# Nanobody variants against 7,8-dihydroneopterin aldolase

The target is 7,8-dihydroneopterin aldolase from Pseudomonadota: MKGVVTIKGLEPETVIGCYDWEREIKQRLVIDLAMTTDFSAAAKSDDLPDALDYAAISEHVIAFVEGTNFQLLEALSAAIATEIFQNWPVFQLRIDIDKPGAVKTASSVGVSLTVDRADVL

The starting nanobody, numbered sequentially along its chain: ELQLVESGGGLVQAGGSLTVSCAASGFTLSNLTSGWSRQAPGKERELVAAIYGEDIIDYADTVKGRFTISRDNAKNTLYLQMNSLKPEDTAMYYCAKVEITGSGIKRYWGQGTQVTVSG

Backbone model:
């Protein structure tokens, strides 16, 4: 039985962007994750170790992003996808990254990445 | 320079076994997404087996139970142990490394090693 585990509103601060001033400051990002995984074991057992550990994933993604200094949100999203696929049994991943206030005339700009583990290889 | 070099292919009788290997240079295989693909004449390249990170492993349904993928991090080498080989396993076998980029999925293959199963 496949299901989607969601984490919404992760707010790491990191160096992101191409401009010289962006290389010197940390900016707040808002990250949403939607992770397709097999619910069968957790649904049957009601046992925490059988579930996708969204707390560990949240902690890992925040720590990972805060240790990066990418220029492009596209590159950051790909790096996050790689981290998740390599550490947790996620079959499909949707990542949304918003960069609030990056463009004066917009409340936010961002990227969305959808990728299947099966399509990686 | 990034290289993947496959070896260990050859001719083997149906029901036999063969191990192919892939030496990586210019990068470290540990904790990377890597695996094996194969291409038979006139067919599209298809996934055979993959390791995602440390220990998450996928196999194609057609090889599950017969093939085993493994990685030796000390030797920076990826292996595919192929047992109970069938004529339909005949193909060029490619070692692959994959990167997810902002512009898509980027795949790297070596030159391949030929596996031919007779009988």
């Amino acid at each position: 039985m496949k299901g989607v585990v969601t984490i919404k509103g992760l707010e790491p601060e990191t160096v992101i962007g191409c401009y010289d001033w962006e290389r010197e400051i940390k900016q707040r990002l808002v990250i949403d994750l939607a992770m397709t995984t097999d619910f069968s074991a957790a649904a049957k057992s009601d046992d925490l170790p059988d579930a996708l550990d969204y707390a560990a994933i949240s902690e890992h993604v925040i720590a990972f992003v805060e240790g990066t200094n990418f220029q492009l949100l596209e590159a950051l999203s790909a790096a996050i996808a790689t981290e998740i696929f390599q550490n947790w049994p996620v079959f499909q991943l949707r990542i949304d990254i918003d960069k609030p206030g990056a463009v004066k005339t917009a409340s936010s700009v961002g990227v969305s990445l959808t990728v299947d583990r099966a399509d990686v290889l | 320079e990034l290289q993947l070099v496959e070896s260990g292919g050859g001719l083997v009788q149906a029901g036999g076994s063969l191990t192919v290997s892939c030496a990586a240079s210019g990068f470290t295989l540990s904790n990377l997404t890597s695996g094996w693909s194969r291409q038979a004449p006139g067919k599209e390249r298809e996934l055979v087996a993959a390791i995602y990170g440390e220990d998450i492993i996928d196999y194609a349904d057609t090889v599950k139970g017969r093939f085993t993928i493994s990685r030796d991090n000390a030797k920076n080498t990826l292996y595919l142990q192929m047992n109970s080989l069938k004529p339909e396993d005949t193909a060029m076998y490619y070692c692959a490394k994959v990167e997810i980029t902002g512009s898509g999925i980027k795949r790297y293959w070596g030159q391949g090693t030929q596996v031919t199963v007779s009988g």

All structures here are modeled, and all binding outcomes are predicted from them rather than measured.

## Around target L121 and Q86

The first candidate carries the binder swaps G35->A/T101->I. G35 in CDR1 grazes target L121, and T101 in CDR3 grazes target A78. In the model, the pair appears to impair binding severely. No reliable complex emerges to show which swap is responsible, and the starting design remains the parent sequence.

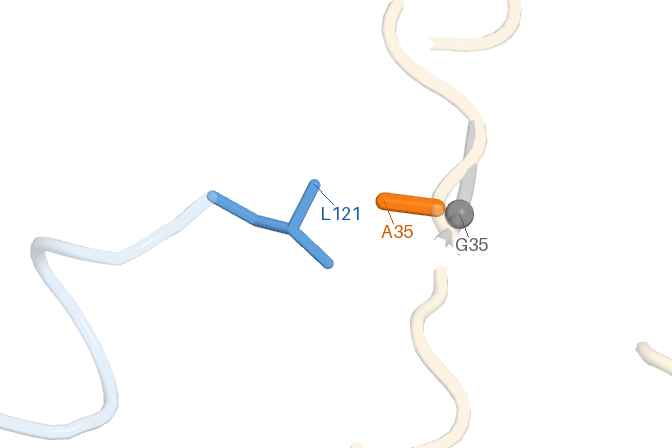
G35->A near target L121, with the old residue gray, the new one orange and the target blue. Only one of the repeated predictions is pictured each time, with dashes for its possible hydrogen bonds; the text goes by what most predictions agree on, which may be fewer bonds.

A50->S/G53->Q changes CDR2, where A50 rests against target L121 and G53 brushes target Q86. Once these swaps are made, the binder is predicted to grip far more loosely than the parent sequence. Its placement is uncertain, but a hydroxyl beside leucine or a side chain replacing glycine could each be costly.

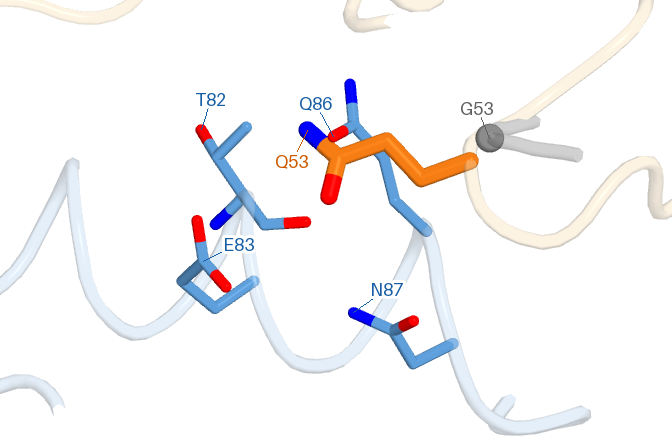
G53->Q near target T82, E83, Q86 and N87.

## CDR3 against target N69 and the adjoining helix

G102->P replaces a glycine that skims target E74 and A78. With this swap, predicted affinity increases, and the candidate becomes the parent sequence. P102 makes a backbone-to-backbone hydrogen bond with target N69, and binder T33 gains a backbone hydrogen bond to target Q86. Proline may restrict CDR3 to a shape that suits the target loop.

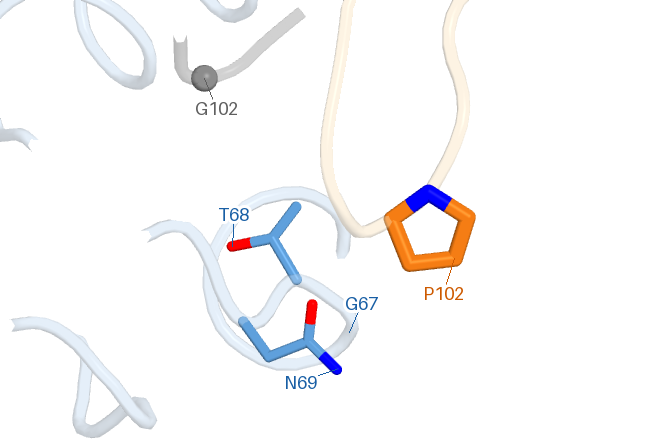
G102->P beside target G67, T68 and N69.

In G104->S/I105->Y, the glycine lightly touches target F70 and the isoleucine lies on target A78 and A79. Modeled together, the swaps appear to enhance binding, and both are kept. S104 stays peripheral, while Y105 covers the same alanines and hydrogen bonds to target T82. Binder I56 and I100 gain packing against target N87 and A79, respectively. Tyrosine plausibly suits small nonpolar residues bordered by a hydroxyl, though its contribution is not isolated.

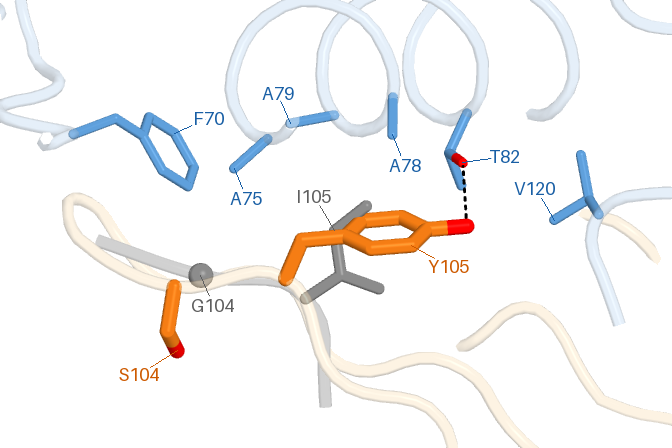
G104->S/I105->Y with target F70, A78, A79 and T82.

## Across the site, from target F70 to R117

G53->H adds a ring where glycine only just reaches target Q86. The binder is then expected to hold more loosely than the parent sequence. Histidine engages Q86 no further, and binder I56 loses its packing against target N87, perhaps because CDR2 adjusts to the bulk.

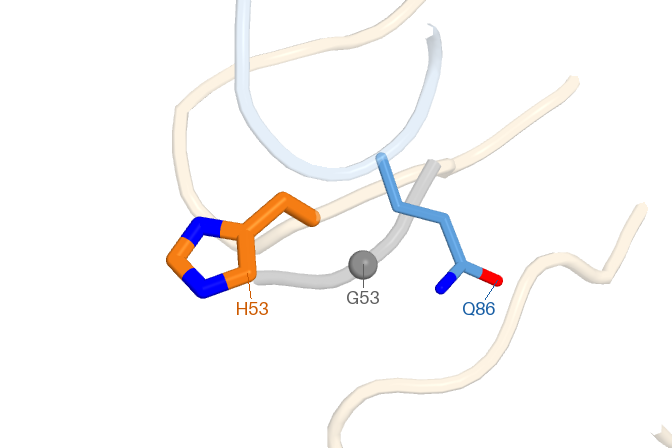
G53->H beside target Q86.

A50->Y/S103->D alters two light contacts, A50 with target L121 and S103 with target N69 and F70. Affinity is predicted to fall sharply, and no dependable pose is found. Tyrosine may crowd L121, although the new charge could also contribute.

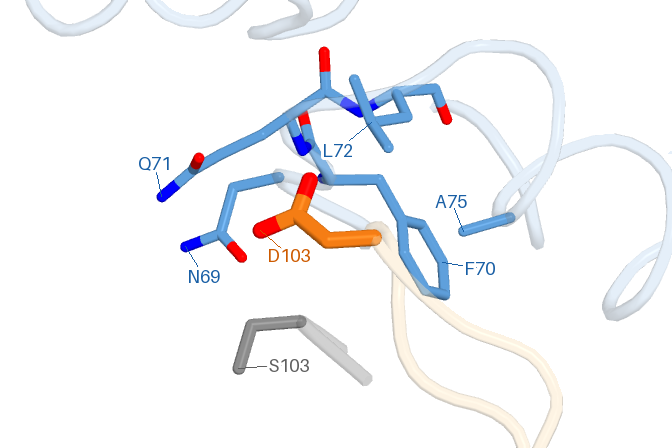
S103->D near target N69, F70 and Q71.

S104->N/Y105->K replaces the serine bordering target F70 and the tyrosine on target A78, A79 and T82. The modeled pair appears to weaken binding greatly, leaving no convincing complex. Flexible, charged lysine is probably a poor substitute for a ring lying over alanines, but asparagine may share the blame.

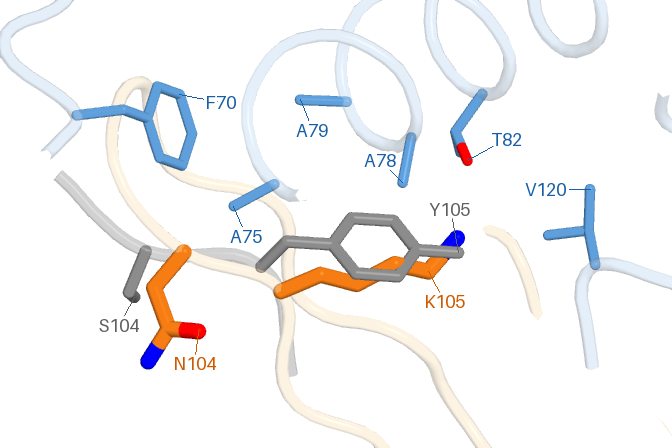
S104->N/Y105->K with target F70, A78, A79 and T82.

Next comes T33->Y/Y52->W/S104->I. T33 hydrogen bonds to target Q86 and contacts target L121, Y52 lies against target Q86 and R117 and bonds to the latter's backbone, and S104 skirts target F70. With all three swaps made, the computed grip is far looser. The geometry is unresolved, but larger rings at 33 and 52 could disrupt closely fitted hydrogen bonds.

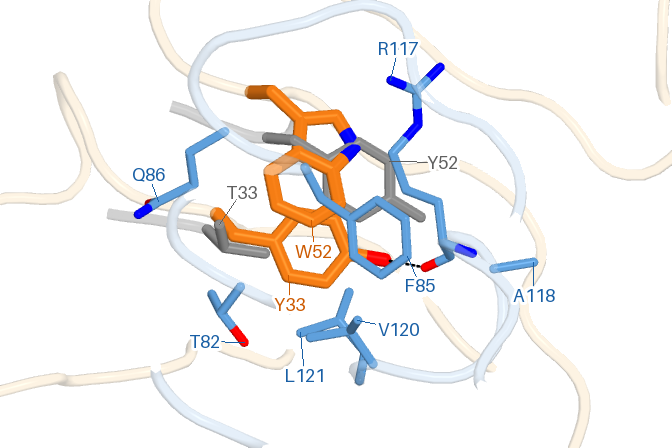
T33->Y/Y52->W among target Q86, R117 and L121.

Y52->R/R107->K replaces that same tyrosine and a CDR3 arginine bonded to the backbone of target D119 and V120. Predicted affinity drops steeply, with no trustworthy pose. R52 might repel target R117, and lysine offers fewer hydrogen bond donors than arginine.

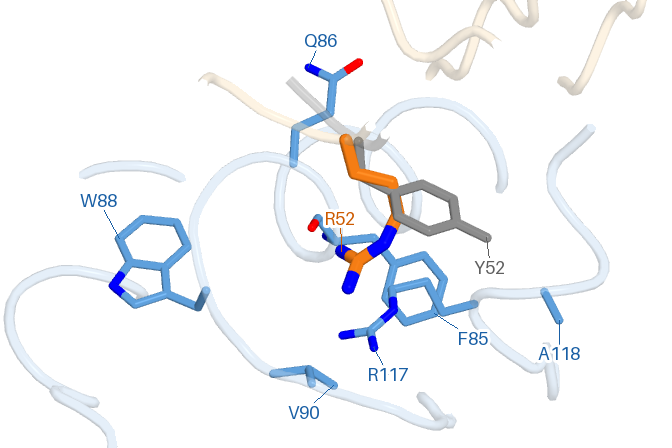
Y52->R near target Q86, W88 and R117.

## The rim at target N69, F70 and Q86

S104->W on its own enlarges the residue at the edge of target F70. In the model it appears to impair binding. Tryptophan still hardly meets F70, and although binder S103 and Y105 gain contacts with that loop, I56 loses target N87 and R107 loses its bond to target V120. The bulk may shift the binder without adding useful packing of its own.

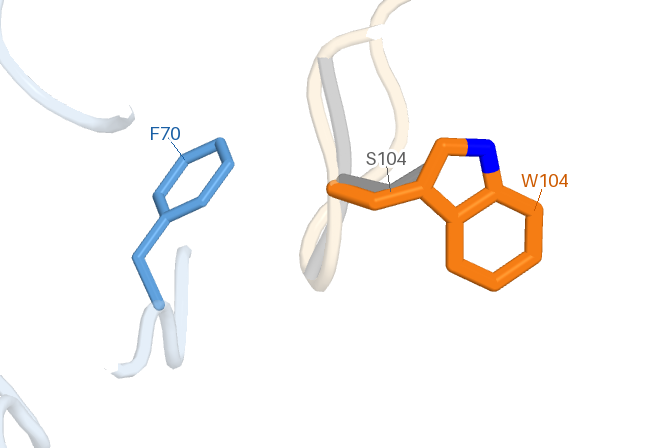
S104->W beside target F70.

In S34->V/T101->S/P102->G, S34 grazes target L121, T101 grazes target F70, and P102 bonds to the backbone of target N69. This candidate is expected to grip less tightly than the parent sequence. V34 and S101 remain marginal and G102 keeps the backbone bond, but Y105 loses its bond to target T82. That fits a role for proline in shaping the loop, though three swaps blur the cause.

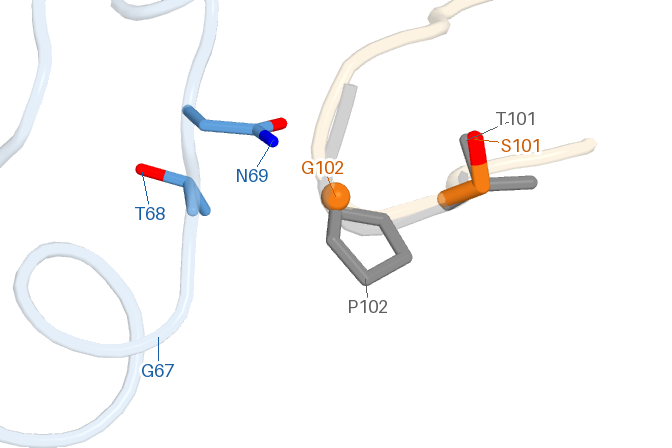
T101->S/P102->G near target G67, T68 and N69.

N31->G/L32->S/K97->I changes two CDR1 residues that brush target Q86 and a CDR3 residue that brushes target L121. Predicted affinity rises greatly, and all three swaps enter the parent sequence. The new residues remain just as peripheral. Binder Y105 gains packing against target T82, while I56 loses target N87 and R107 its bond to target D119. These contacts do not explain so large a gain; an effect on loop conformation is possible.

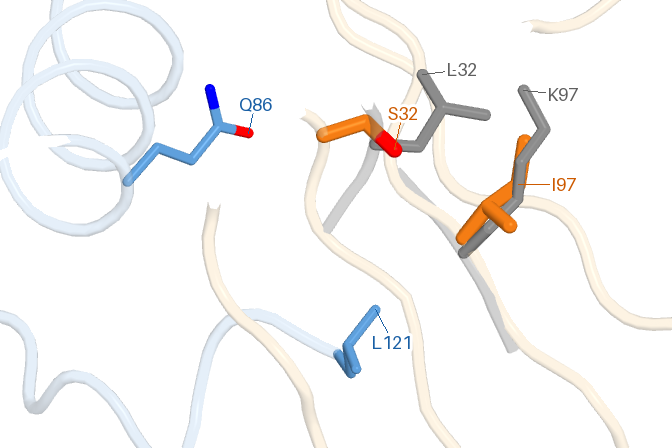
L32->S/K97->I with target Q86 and L121.

P102->H replaces the proline bonded to target N69. As modeled, it appears to leave binding about the same, so proline stays. Histidine makes the same backbone bond, suggesting that proline's ring is dispensable and that simply being less flexible than glycine may suffice.

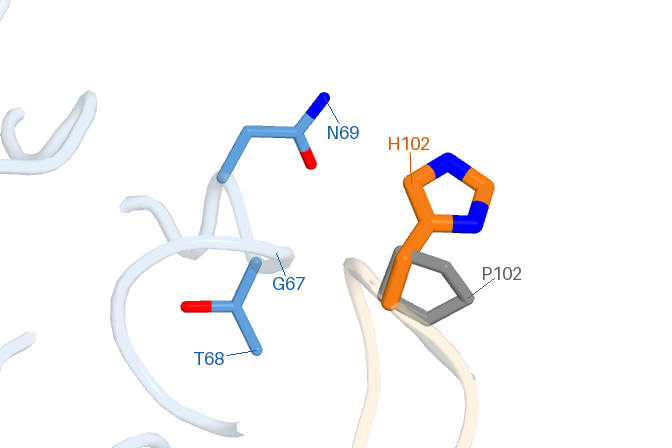
P102->H beside target G67, T68 and N69.

## The helix face and the target's C-terminus

In G31->S/I56->L/Y105->L, G31 skims target Q86, I56 lies against target W88 and R117, and Y105 covers target A78, A79 and T82. Once the swaps are made, the predicted grip loosens. L56 keeps W88 but trades R117 for target P89, while L105 keeps the alanines but loses T82. Losing the tyrosine's hydrogen bond is one plausible cause among several.

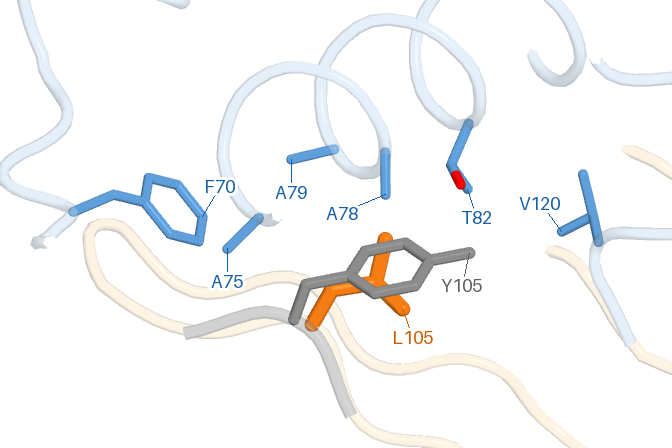
Y105->L with target A78, A79 and T82.

I97->V trims a side chain that scarcely reaches target L121. Computed affinity stays about level, and the parent sequence keeps isoleucine. Valine makes the same faint contact, so the extra methyl group probably matters little.

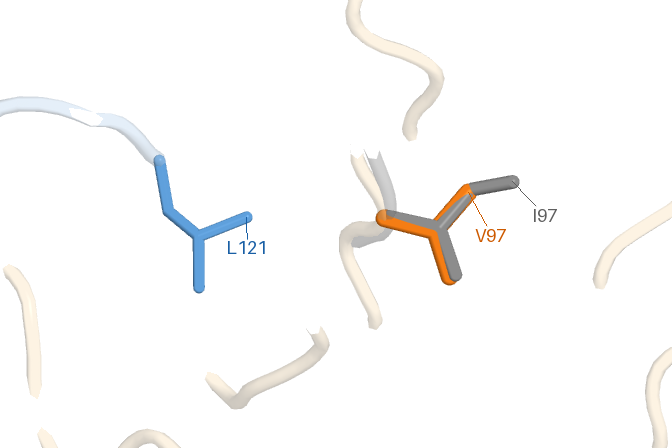
I97->V near target L121.

A50->W/I100->L changes the alanine bordering target L121 and the isoleucine nestled against target F64, A79 and T82. The modeled combination appears to damage binding badly, and no credible complex results. Tryptophan may be too large for its space, and leucine's different branching may fit the helix less well.

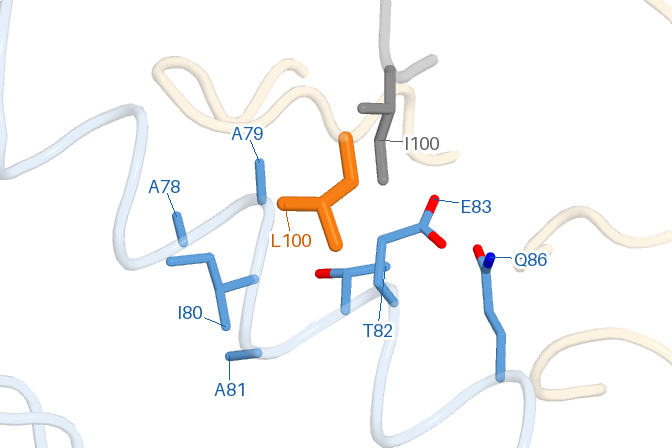
I100->L with target A78, A79 and T82.

S34->D/D58->N replaces a serine that grazes target L121 and the aspartate that forms a salt bridge with target R117. The binder is predicted to hold far more loosely than the parent sequence, with no reliable placement. Neutral asparagine cannot keep the salt bridge, and a charge at 34 could separately disturb the nanobody.

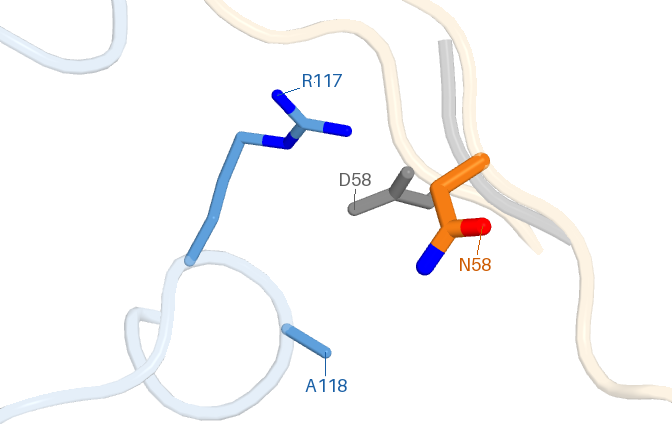
D58->N near target R117 and A118.

## The whole interface

The best design carries N31->G/L32->S/K97->I/G102->P/G104->S/I105->Y and is predicted to bind far better than the start: ELQLVESGGGLVQAGGSLTVSCAASGFTLSGSTSGWSRQAPGKERELVAAIYGEDIIDYADTVKGRFTISRDNAKNTLYLQMNSLKPEDTAMYYCAIVEITPSSYKRYWGQGTQVTVSG

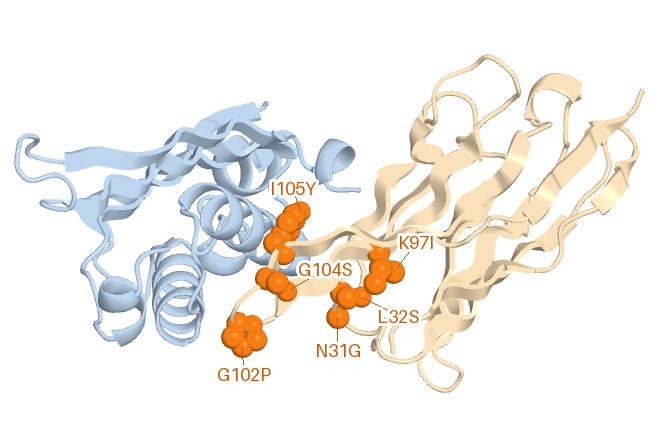
The final complex, with the target pale blue, the binder pale orange and the changed side chains as orange spheres.

The predictions favor a CDR3 that covers the target helix around A78, A79 and T82, with a branched hydrophobe at binder position 100 and a tyrosine at 105 that both packs and hydrogen bonds. Position 102 meets target N69 through its backbone and accepts proline or histidine. Elsewhere they favor a small hydroxyl at 33 for target Q86, and tyrosine at 52, isoleucine at 56 and a negative charge at 58 around target R117. Binder L47 and R107 flank target L121.

At the margins, the models prefer G31 and S32 together with isoleucine or valine at 97. They disfavor bulk at 53 and 104. Replacing A50, putting a positive charge at 52 or 105, and neutralizing D58 also look best avoided, although each is seen only alongside other swaps.